Designing a nanobody against Peptidase E

The target was Peptidase E from Portibacter, possibly a single domain of it, and the binder was a nanobody (VHH). Nothing here was measured: the structures and the binding outcomes are all computed predictions.

Target sequence: MSHISYNEEHHRIEIQNRIFYDDLEKSLRISLDNEKFDILKPEESNLDYDSLFQDYNNRNFEIAINDSPIELSLLEYEIKDDAIVMYLFKSDVPKINTLKVFSHILFEIFDDQDNVVSVQVNKKRKSKKFSYDSKPLEIEVN

Starting nanobody: QVQLVESGGGLVQAGGSLRLSCAASGSTFIIIRMGWYRQAPGKQRELVAAIGPLGLTNYADSVKGRFTLSRDNAKNTVYLQMNSLKPEDTAVYYCNVQGKGQYWGQGTQVTVSS

Co-folded model of the target and the binder:
Amino acid sequence: MSHISYNEEHHRIEIQNRIFYDDLEKSLRISLDNEKFDILKPEESNLDYDSLFQDYNNRNFEIAINDSPIELSLLEYEIKDDAIVMYLFKSDVPKINTLKVFSHILFEIFDDQDNVVSVQVNKKRKSKKFSYDSKPLEIEVN
Amino acid sequence: QVQLVESGGGLVQAGGSLRLSCAASGSTFIIIRMGWYRQAPGKQRELVAAIGPLGLTNYADSVKGRFTLSRDNAKNTVYLQMNSLKPEDTAVYYCNVQGKGQYWGQGTQVTVSS
Repeated sequence: MSHISYNEEHHRIEIQNRIFYDDLEKSLRISLDNEKFDILKPEESNLDYDSLFQDYNNRNFEIAINDSPIELSLLEYEIKDDAIVMYLFKSDVPKINTLKVFSHILFEIFDDQDNVVSVQVNKKRKSKKFSYDSKPLEIEVN
Repeated sequence: QVQLVESGGGLVQAGGSLRLSCAASGSTFIIIRMGWYRQAPGKQRELVAAIGPLGLTNYADSVKGRFTLSRDNAKNTVYLQMNSLKPEDTAVYYCNVQGKGQYWGQGTQVTVSS
């Protein structure tokens, strides 16, 4: 599940992406060609987990503001129960006239994956469920 | 099945330019990412550039500022404009498409002579 919010006072867009951590682990084991990759044990790895998670989100979770795509930065992540929650952001965002979102998180490993995205920009709220045949979510903001 | 048609490779002098294109057809699913990888003799295949459905691009550090990737979503076609080519850019360039799975082109040779 993904949640997107716009902080107008600080000109920042903020993202929370929550997925099952064993699913993300499965995807990263494939992309790294490393069946021993353990998402719960960053201290036992020479890999930069922050960079891995940031890159994963930028490959699979796209946002365009005023028809310009943005690159997301990972602020932090945490393990909660059976999930990983990844907190991402983009600073210095211009006034939003249109927002587009396309989420294909875990589509690379599951044929029947559905992604729910909720967006709140100022007083407007929209949600969409993404599947393989989904179009981007679009919001016009005034 | 997805079919990838690559074009635009060839021989060029250092400092010159080439434009690669890759058109995807036959897809029954939305194409999520398109891009180019390259492989020089004796080296592993490496990312050159990729572009997502909303236009977010990422480039290998070695090509930033020289190569420009663009995408025509209506035609499912991606274009790689390669400027200021160097002998180190010599490789087979493979089109890559992500949707339901990964799909690879046959490769096109780019040779940059000094």

Residues are numbered sequentially along each chain, without an antibody numbering scheme. At the start, CDR1 laid Ile30 against the target's Asp133 and Ser134, and Ile32 against its His104. In CDR2, Pro53 met the target's Glu62 and Phe102, while Leu56 reached its Asn58 and Pro69. Between them, Leu54 made a backbone hydrogen bond to Glu62 and nestled among target residues including Ile63, Ala64, Phe102 and Pro136. CDR3 rested Lys100 on the target's Asp111 and Tyr132.

Each round made one or more swaps in the parent, the best design up to that point, and was compared with it.

Round 1. L56R appeared neutral for predicted binding. In CDR2, the arginine still touched the target's Asn58 but traded Pro69 for a salt bridge with Glu71. The binder's Leu54 lost some packing, which may have offset the new charge pair. The parent stayed.

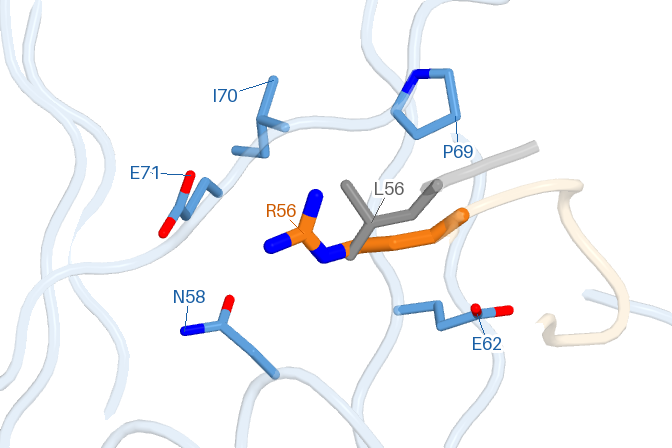
L56R near target Asn58, Pro69 and Glu71, with the old side chain gray, the new one orange and target residues blue. Each close-up shows one of several predicted models, with close polar atoms joined by dashes; the discussion ignores those that don't recur across predictions.

Round 2. L54Y/K100W brought a probable severe impairment in modelled binding. The variant could not be placed reliably on the target. A tyrosine may have been too bulky for the site that held CDR2's Leu54, but the tryptophan in CDR3 could also have been responsible.

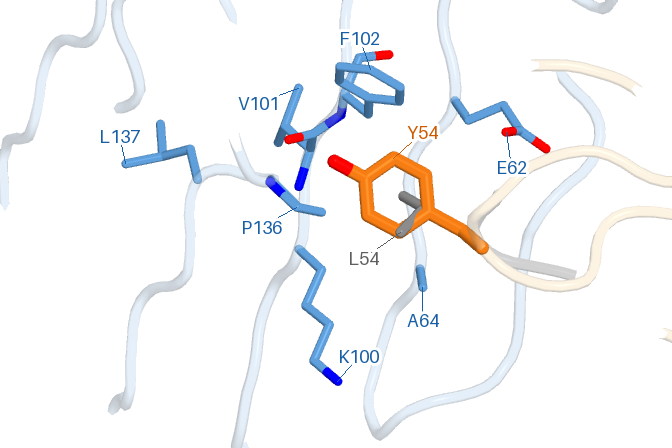
L54Y laid onto the parent's pose, among target Glu62, Ala64, Phe102 and Pro136.

Round 3. Per the model, binding after G52K moved sharply downward. Gly52 in CDR2 had only grazed the target's Glu62, and with lysine there no dependable pose emerged. Despite the acidic neighbor, the position probably had little room for a long side chain, or needed glycine's flexibility.

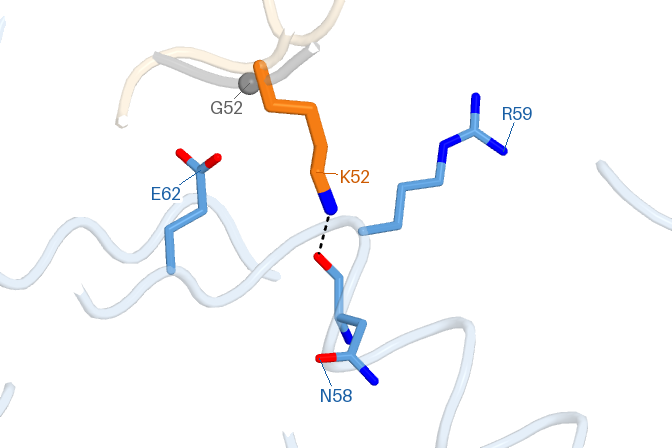
G52K beside target Asn58, Arg59 and Glu62.

Round 4. In this model, I30T/G52K appeared to leave the nanobody worse at binding. Thr30 in CDR1 touched the target's Phe102 and hydrogen-bonded to the backbone of Tyr132 and Ser134. Lys52 bonded to the backbone of target Asn58 but lay against Arg59, a like charge, and neighboring CDR2 contacts were lost. The drop was milder than with G52K alone, so the lysine was the likelier culprit.

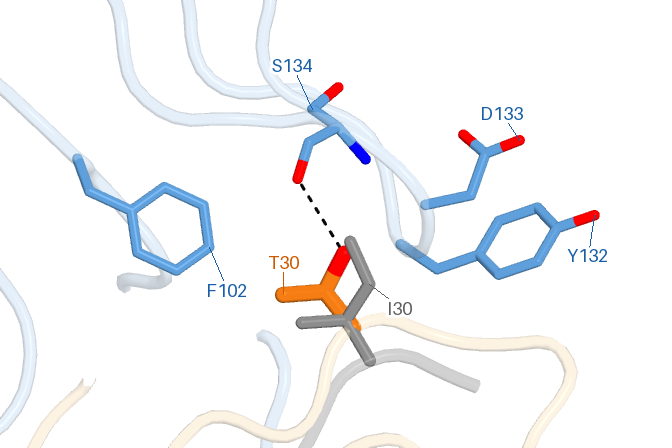
I30T near target Phe102, Tyr132, Asp133 and Ser134.

Round 5. With G52Y/L54S, the nanobody was expected to bind worse. Tyr52 lay against the target's Arg59 and Glu62 and bonded to the Arg59 backbone, but the small, polar Ser54 held none of leucine's contacts steadily. The pose shifted, bringing the binder's Arg33 close to target Arg59. Lost hydrophobic packing and charge repulsion were both plausible costs.

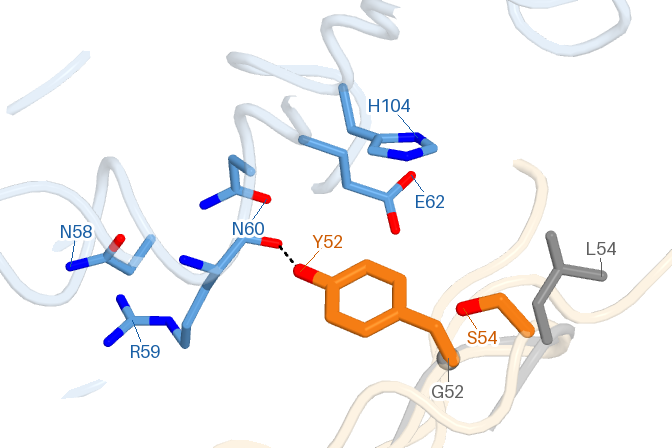
G52Y/L54S near target Arg59, Glu62 and His104, with the old binder laid onto the new pose.

Round 6. G52K/P53R weakened predicted binding. Lys52 sat as in round 4, while Arg53 made a backbone hydrogen bond to the target's Glu62 and reached Pro136, giving up proline's contact with Phe102. The binder's Leu54 also lost Phe102, suggesting that the long side chains had unsettled CDR2.

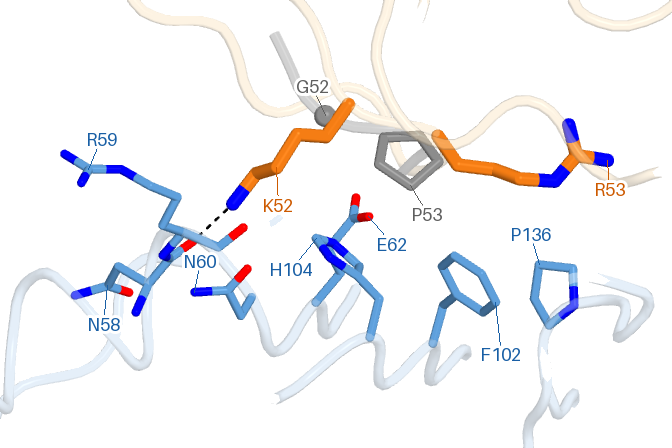
G52K/P53R near target Asn58, Arg59, Glu62, Phe102 and Pro136.

Round 7. I30K appeared to boost predicted binding. Isoleucine had leaned on the target's Asp133 and Ser134, whereas lysine made a backbone hydrogen bond to Tyr132. Elsewhere, the binder's Phe29 met Tyr132, and its framework residues Tyr37 and Gln44 engaged target Ser31 and Asn34. A flexible, polar side chain may have suited this loop better, although no salt bridge to Asp133 appeared. This design became the parent.

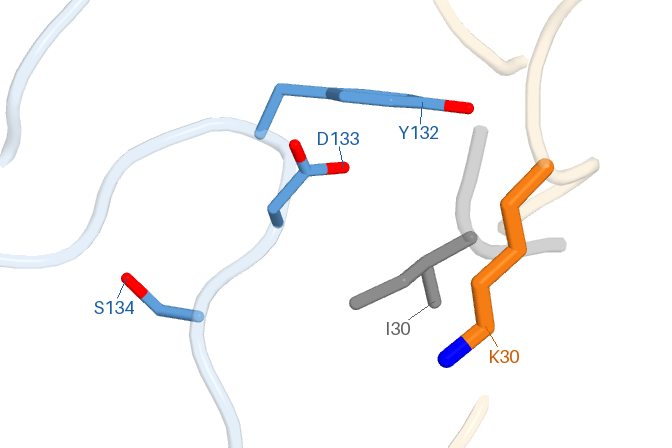
I30K beside target Tyr132, Asp133 and Ser134.

Round 8. R33F/L56Y gave a probable improvement in modelled binding. In CDR1, Phe33 kept arginine's contacts with the target's Arg59 and His104 without the like charge, and the binder's Asn96 and Gln98 gained hydrogen bonds to Arg59. Tyr56 left target Asn58 and Glu62, kept Pro69, added Ala64 and bonded to the backbone of Asp67. Relief of repulsion and a better fit for CDR2 could each have helped, and both swaps were carried forward.

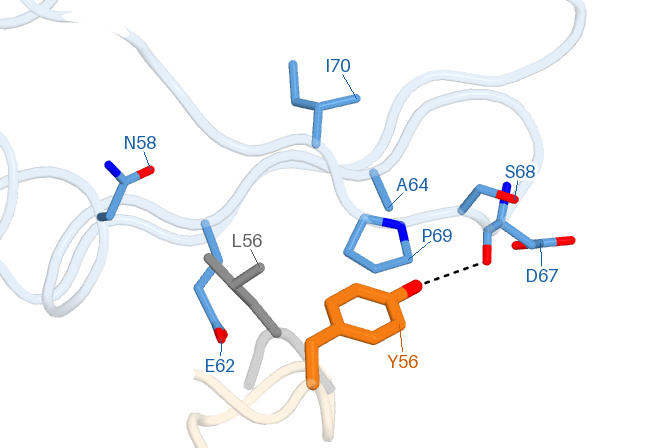
L56Y near target Ala64, Asp67 and Pro69.

Round 9. Per the model, binding after Q102E moved neither up nor down. This CDR3 residue exchanged a hydrogen bond to the backbone of target Glu108 for a salt bridge with Arg59. It remained beside the acidic Glu108, and the binder's Gln98 lost its own bond to Arg59, so gains and losses may have cancelled. The parent kept Gln102.

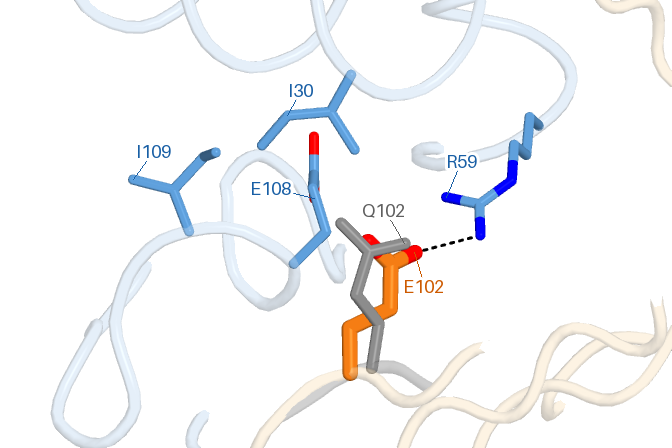
Q102E near target Arg59 and Glu108.

Round 10. In this model, Y56L/Q98R appeared to leave the nanobody a poorer binder. Returning to leucine gave up the target's Ala64 and Asp67. In CDR3, Arg98 gained a salt bridge with target Glu108 and a hydrogen bond to Asn60, but lost glutamine's contacts with Arg59, His104 and Phe107. Either swap could have done the harm, the arginine perhaps by returning positive charge to the neighborhood of Arg59.

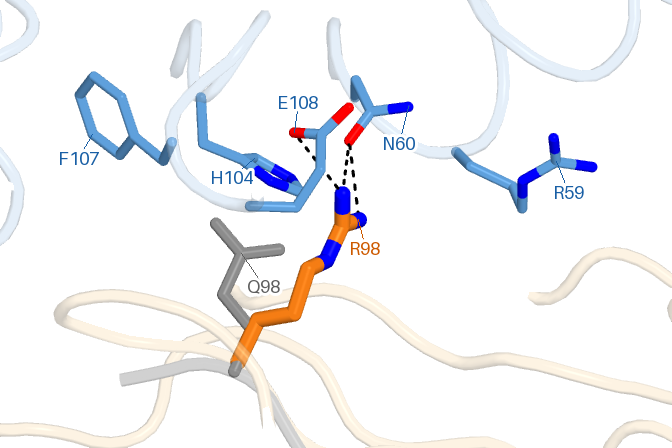
Q98R among target Arg59, Asn60, His104, Phe107 and Glu108.

Round 11. With K30D/G52D, the nanobody was expected to bind far worse. No trustworthy pose was found. Lys30 had engaged the target's Tyr132, and the swaps put acids where they could face its Asp133 and Glu62. Repulsion was a reasonable guess, though Gly52 had also resisted replacement by basic and neutral residues.

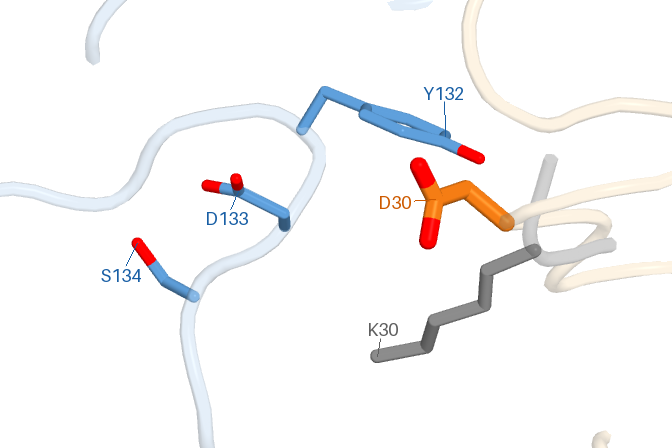
K30D laid onto the parent's pose, beside target Tyr132, Asp133 and Ser134.

Round 12. G99W/G101V greatly weakened predicted binding. In CDR3, Trp99 pressed against the target's Tyr132, which glycine had only brushed, but Val101 lost glycine's backbone hydrogen bond to Asp111 and found no stable partner. Hydrogen bonds from the binder's Lys30, Tyr37 and Gln44 also vanished. The loop may have needed its glycines to lie close to the target.

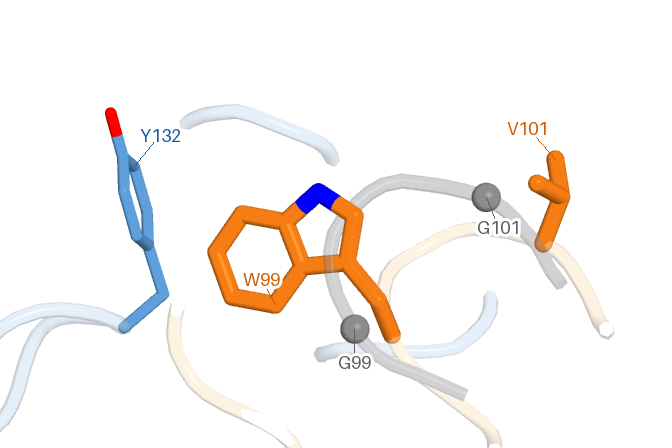
G99W/G101V near target Tyr132, with the old binder laid onto the new pose.

Round 13. F29Y/I32Y appeared to leave predicted binding about level. In CDR1, Tyr29 made fuller contact with the target's Tyr132, and Tyr32 touched the same His104, Phe107 and Tyr132 as isoleucine had. The binder's Asn96 and Gln98 lost their bonds to target Arg59. The rings were tolerated without evident benefit, and the parent stayed.

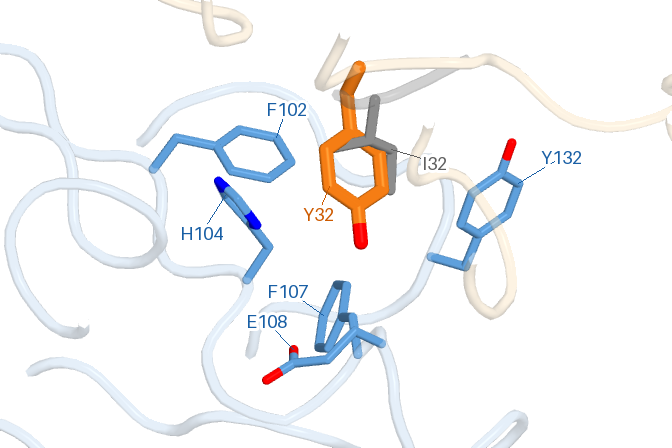
I32Y among target His104, Phe107 and Tyr132.

Round 14. F29I/P53A produced a probable gain in modelled binding. Ile29, like phenylalanine, only skimmed the target's Tyr132. Ala53 kept proline's contact with target Phe102 and added a backbone hydrogen bond to Glu62, possibly because alanine has the backbone NH that proline lacks. The binder's Leu54 reached target Ile63 and its Gly101 bonded to the Phe107 backbone, although hydrogen bonds to Arg59 and His104 were lost. Neither swap was tested alone, and both entered the parent.

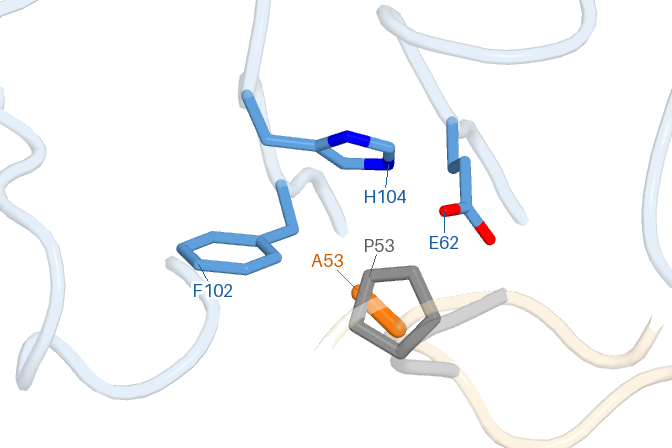
P53A beside target Glu62, Phe102 and His104.

Round 15. Per the model, binding after K30R/G99L moved downward. Arg30 kept lysine's contacts with the target's Tyr132 and Ser134 and added a bond to the Tyr132 backbone, while Leu99 settled against Tyr132. The binder's Leu47 lost target Arg59, but the contacts did not clearly explain the decline.

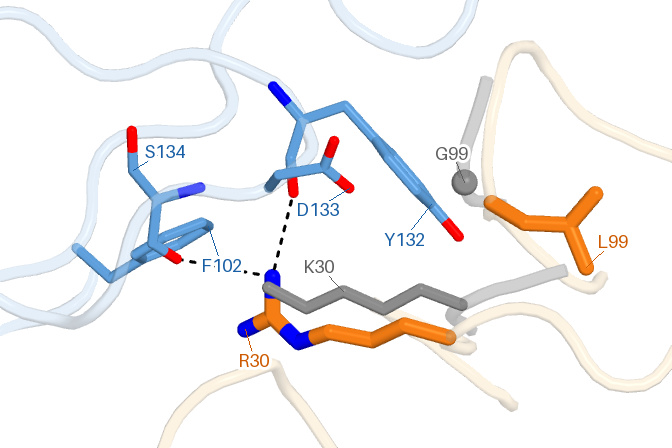
K30R/G99L near target Phe102, Tyr132, Asp133 and Ser134.

Round 16. In this model, G99D/K100G appeared to leave the nanobody worse at binding. Asp99 scarcely reached the target's Tyr132, and Gly100 traded lysine's contact with that ring for a backbone hydrogen bond to Asp111. In CDR1, Lys30 also lost Tyr132, and Phe33 lost target His104. The looser hold on Tyr132 may have outweighed the new bond.

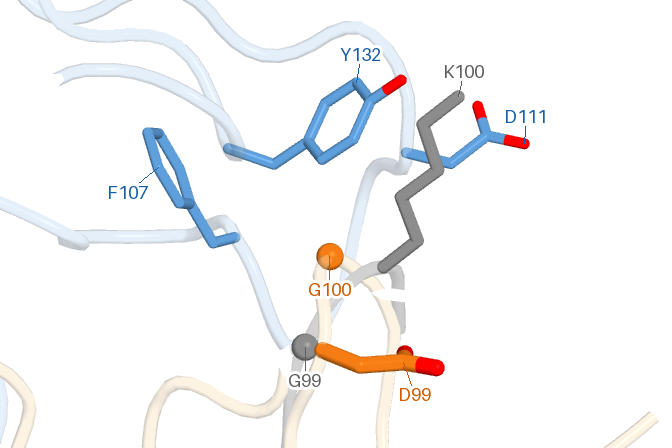
G99D/K100G near target Phe107, Asp111 and Tyr132.

Round 17. With K100F/G101N, the nanobody was expected to bind much worse. Phe100 lay against the target's Asp111 and Tyr132, but Asn101 lost glycine's backbone bond to Phe107 and only hovered along the stretch from there to Asp111. As in round 12, a side chain at position 101 may have kept CDR3 from seating, though it was not the only swap.

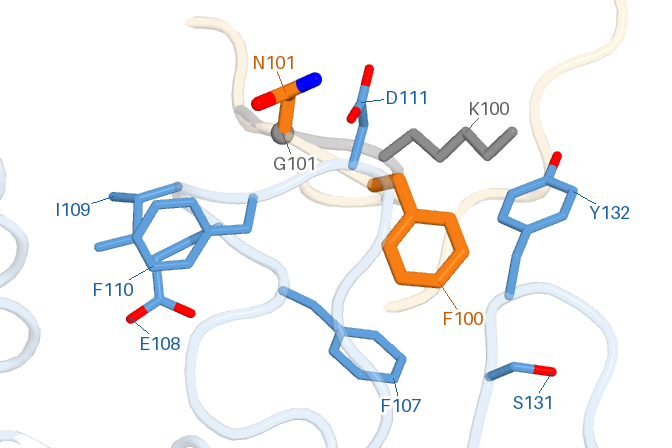
K100F/G101N near target Phe107, Glu108, Asp111 and Tyr132.

Round 18. L54N/K100I sharply weakened predicted binding, and the variant had no credible pose. Leu54 had sat among the target's Ile63, Phe102 and Pro136, a greasy site probably ill suited to asparagine. Replacing the binder's Lys100, which had rested on target Tyr132, may have added to the loss.

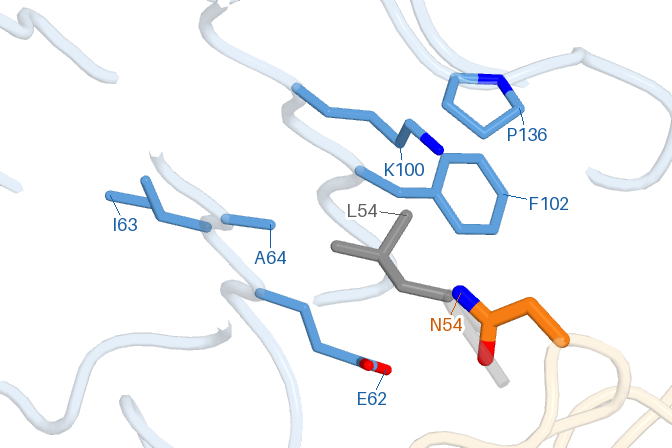
L54N laid onto the parent's pose, among target Glu62, Ile63, Phe102 and Pro136.

The best design was the one from round 14, carrying F29I/I30K/R33F/P53A/L56Y. It was predicted to bind far better than the start, with a confidently modelled interface.

Final nanobody: QVQLVESGGGLVQAGGSLRLSCAASGSTIKIIFMGWYRQAPGKQRELVAAIGALGYTNYADSVKGRFTLSRDNAKNTVYLQMNSLKPEDTAVYYCNVQGKGQYWGQGTQVTVSS

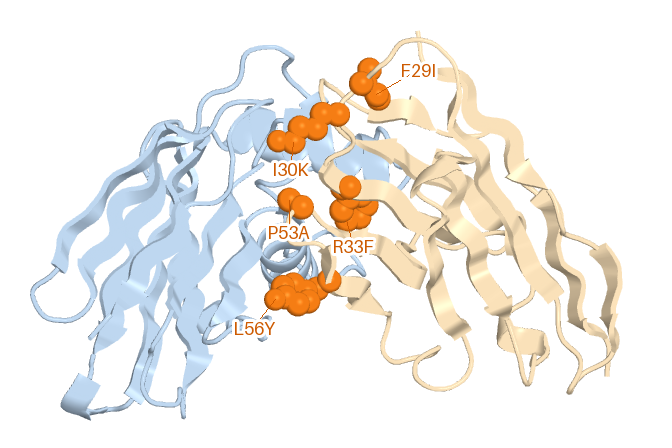
The final complex, with the target pale blue, the binder pale orange and the side chains that differ from the start shown as orange spheres.

What did this target want? In CDR2, the predictions favored glycine at 52, a small alanine at 53 and leucine at 54, with backbone hydrogen bonds to the target's Glu62 and hydrophobic contact around its Phe102. At 56 they favored tyrosine, reaching the target's Ala64, Asp67 and Pro69.

In CDR1, they favored lysine at 30, beside the target's Tyr132, and an uncharged ring at 33, against its Arg59 and His104. Position 32 accepted isoleucine or tyrosine. In CDR3, they favored keeping Gln98 and the flexible Gly99, Lys100 and Gly101 along the target's Phe107, Glu108 and Tyr132. The framework's Gln44, Arg45 and Trp104 also gripped the target from Ile30 to Asn34, but were never varied.

The predictions argued against side chains at binder positions 52, 99 and 101, polar or bulky replacements for Leu54, and positive charge near the target's Arg59. New salt bridges did not by themselves improve predicted binding. Most of these preferences came from paired swaps, and the clearest single lessons were to favor Lys30 and keep Gly52.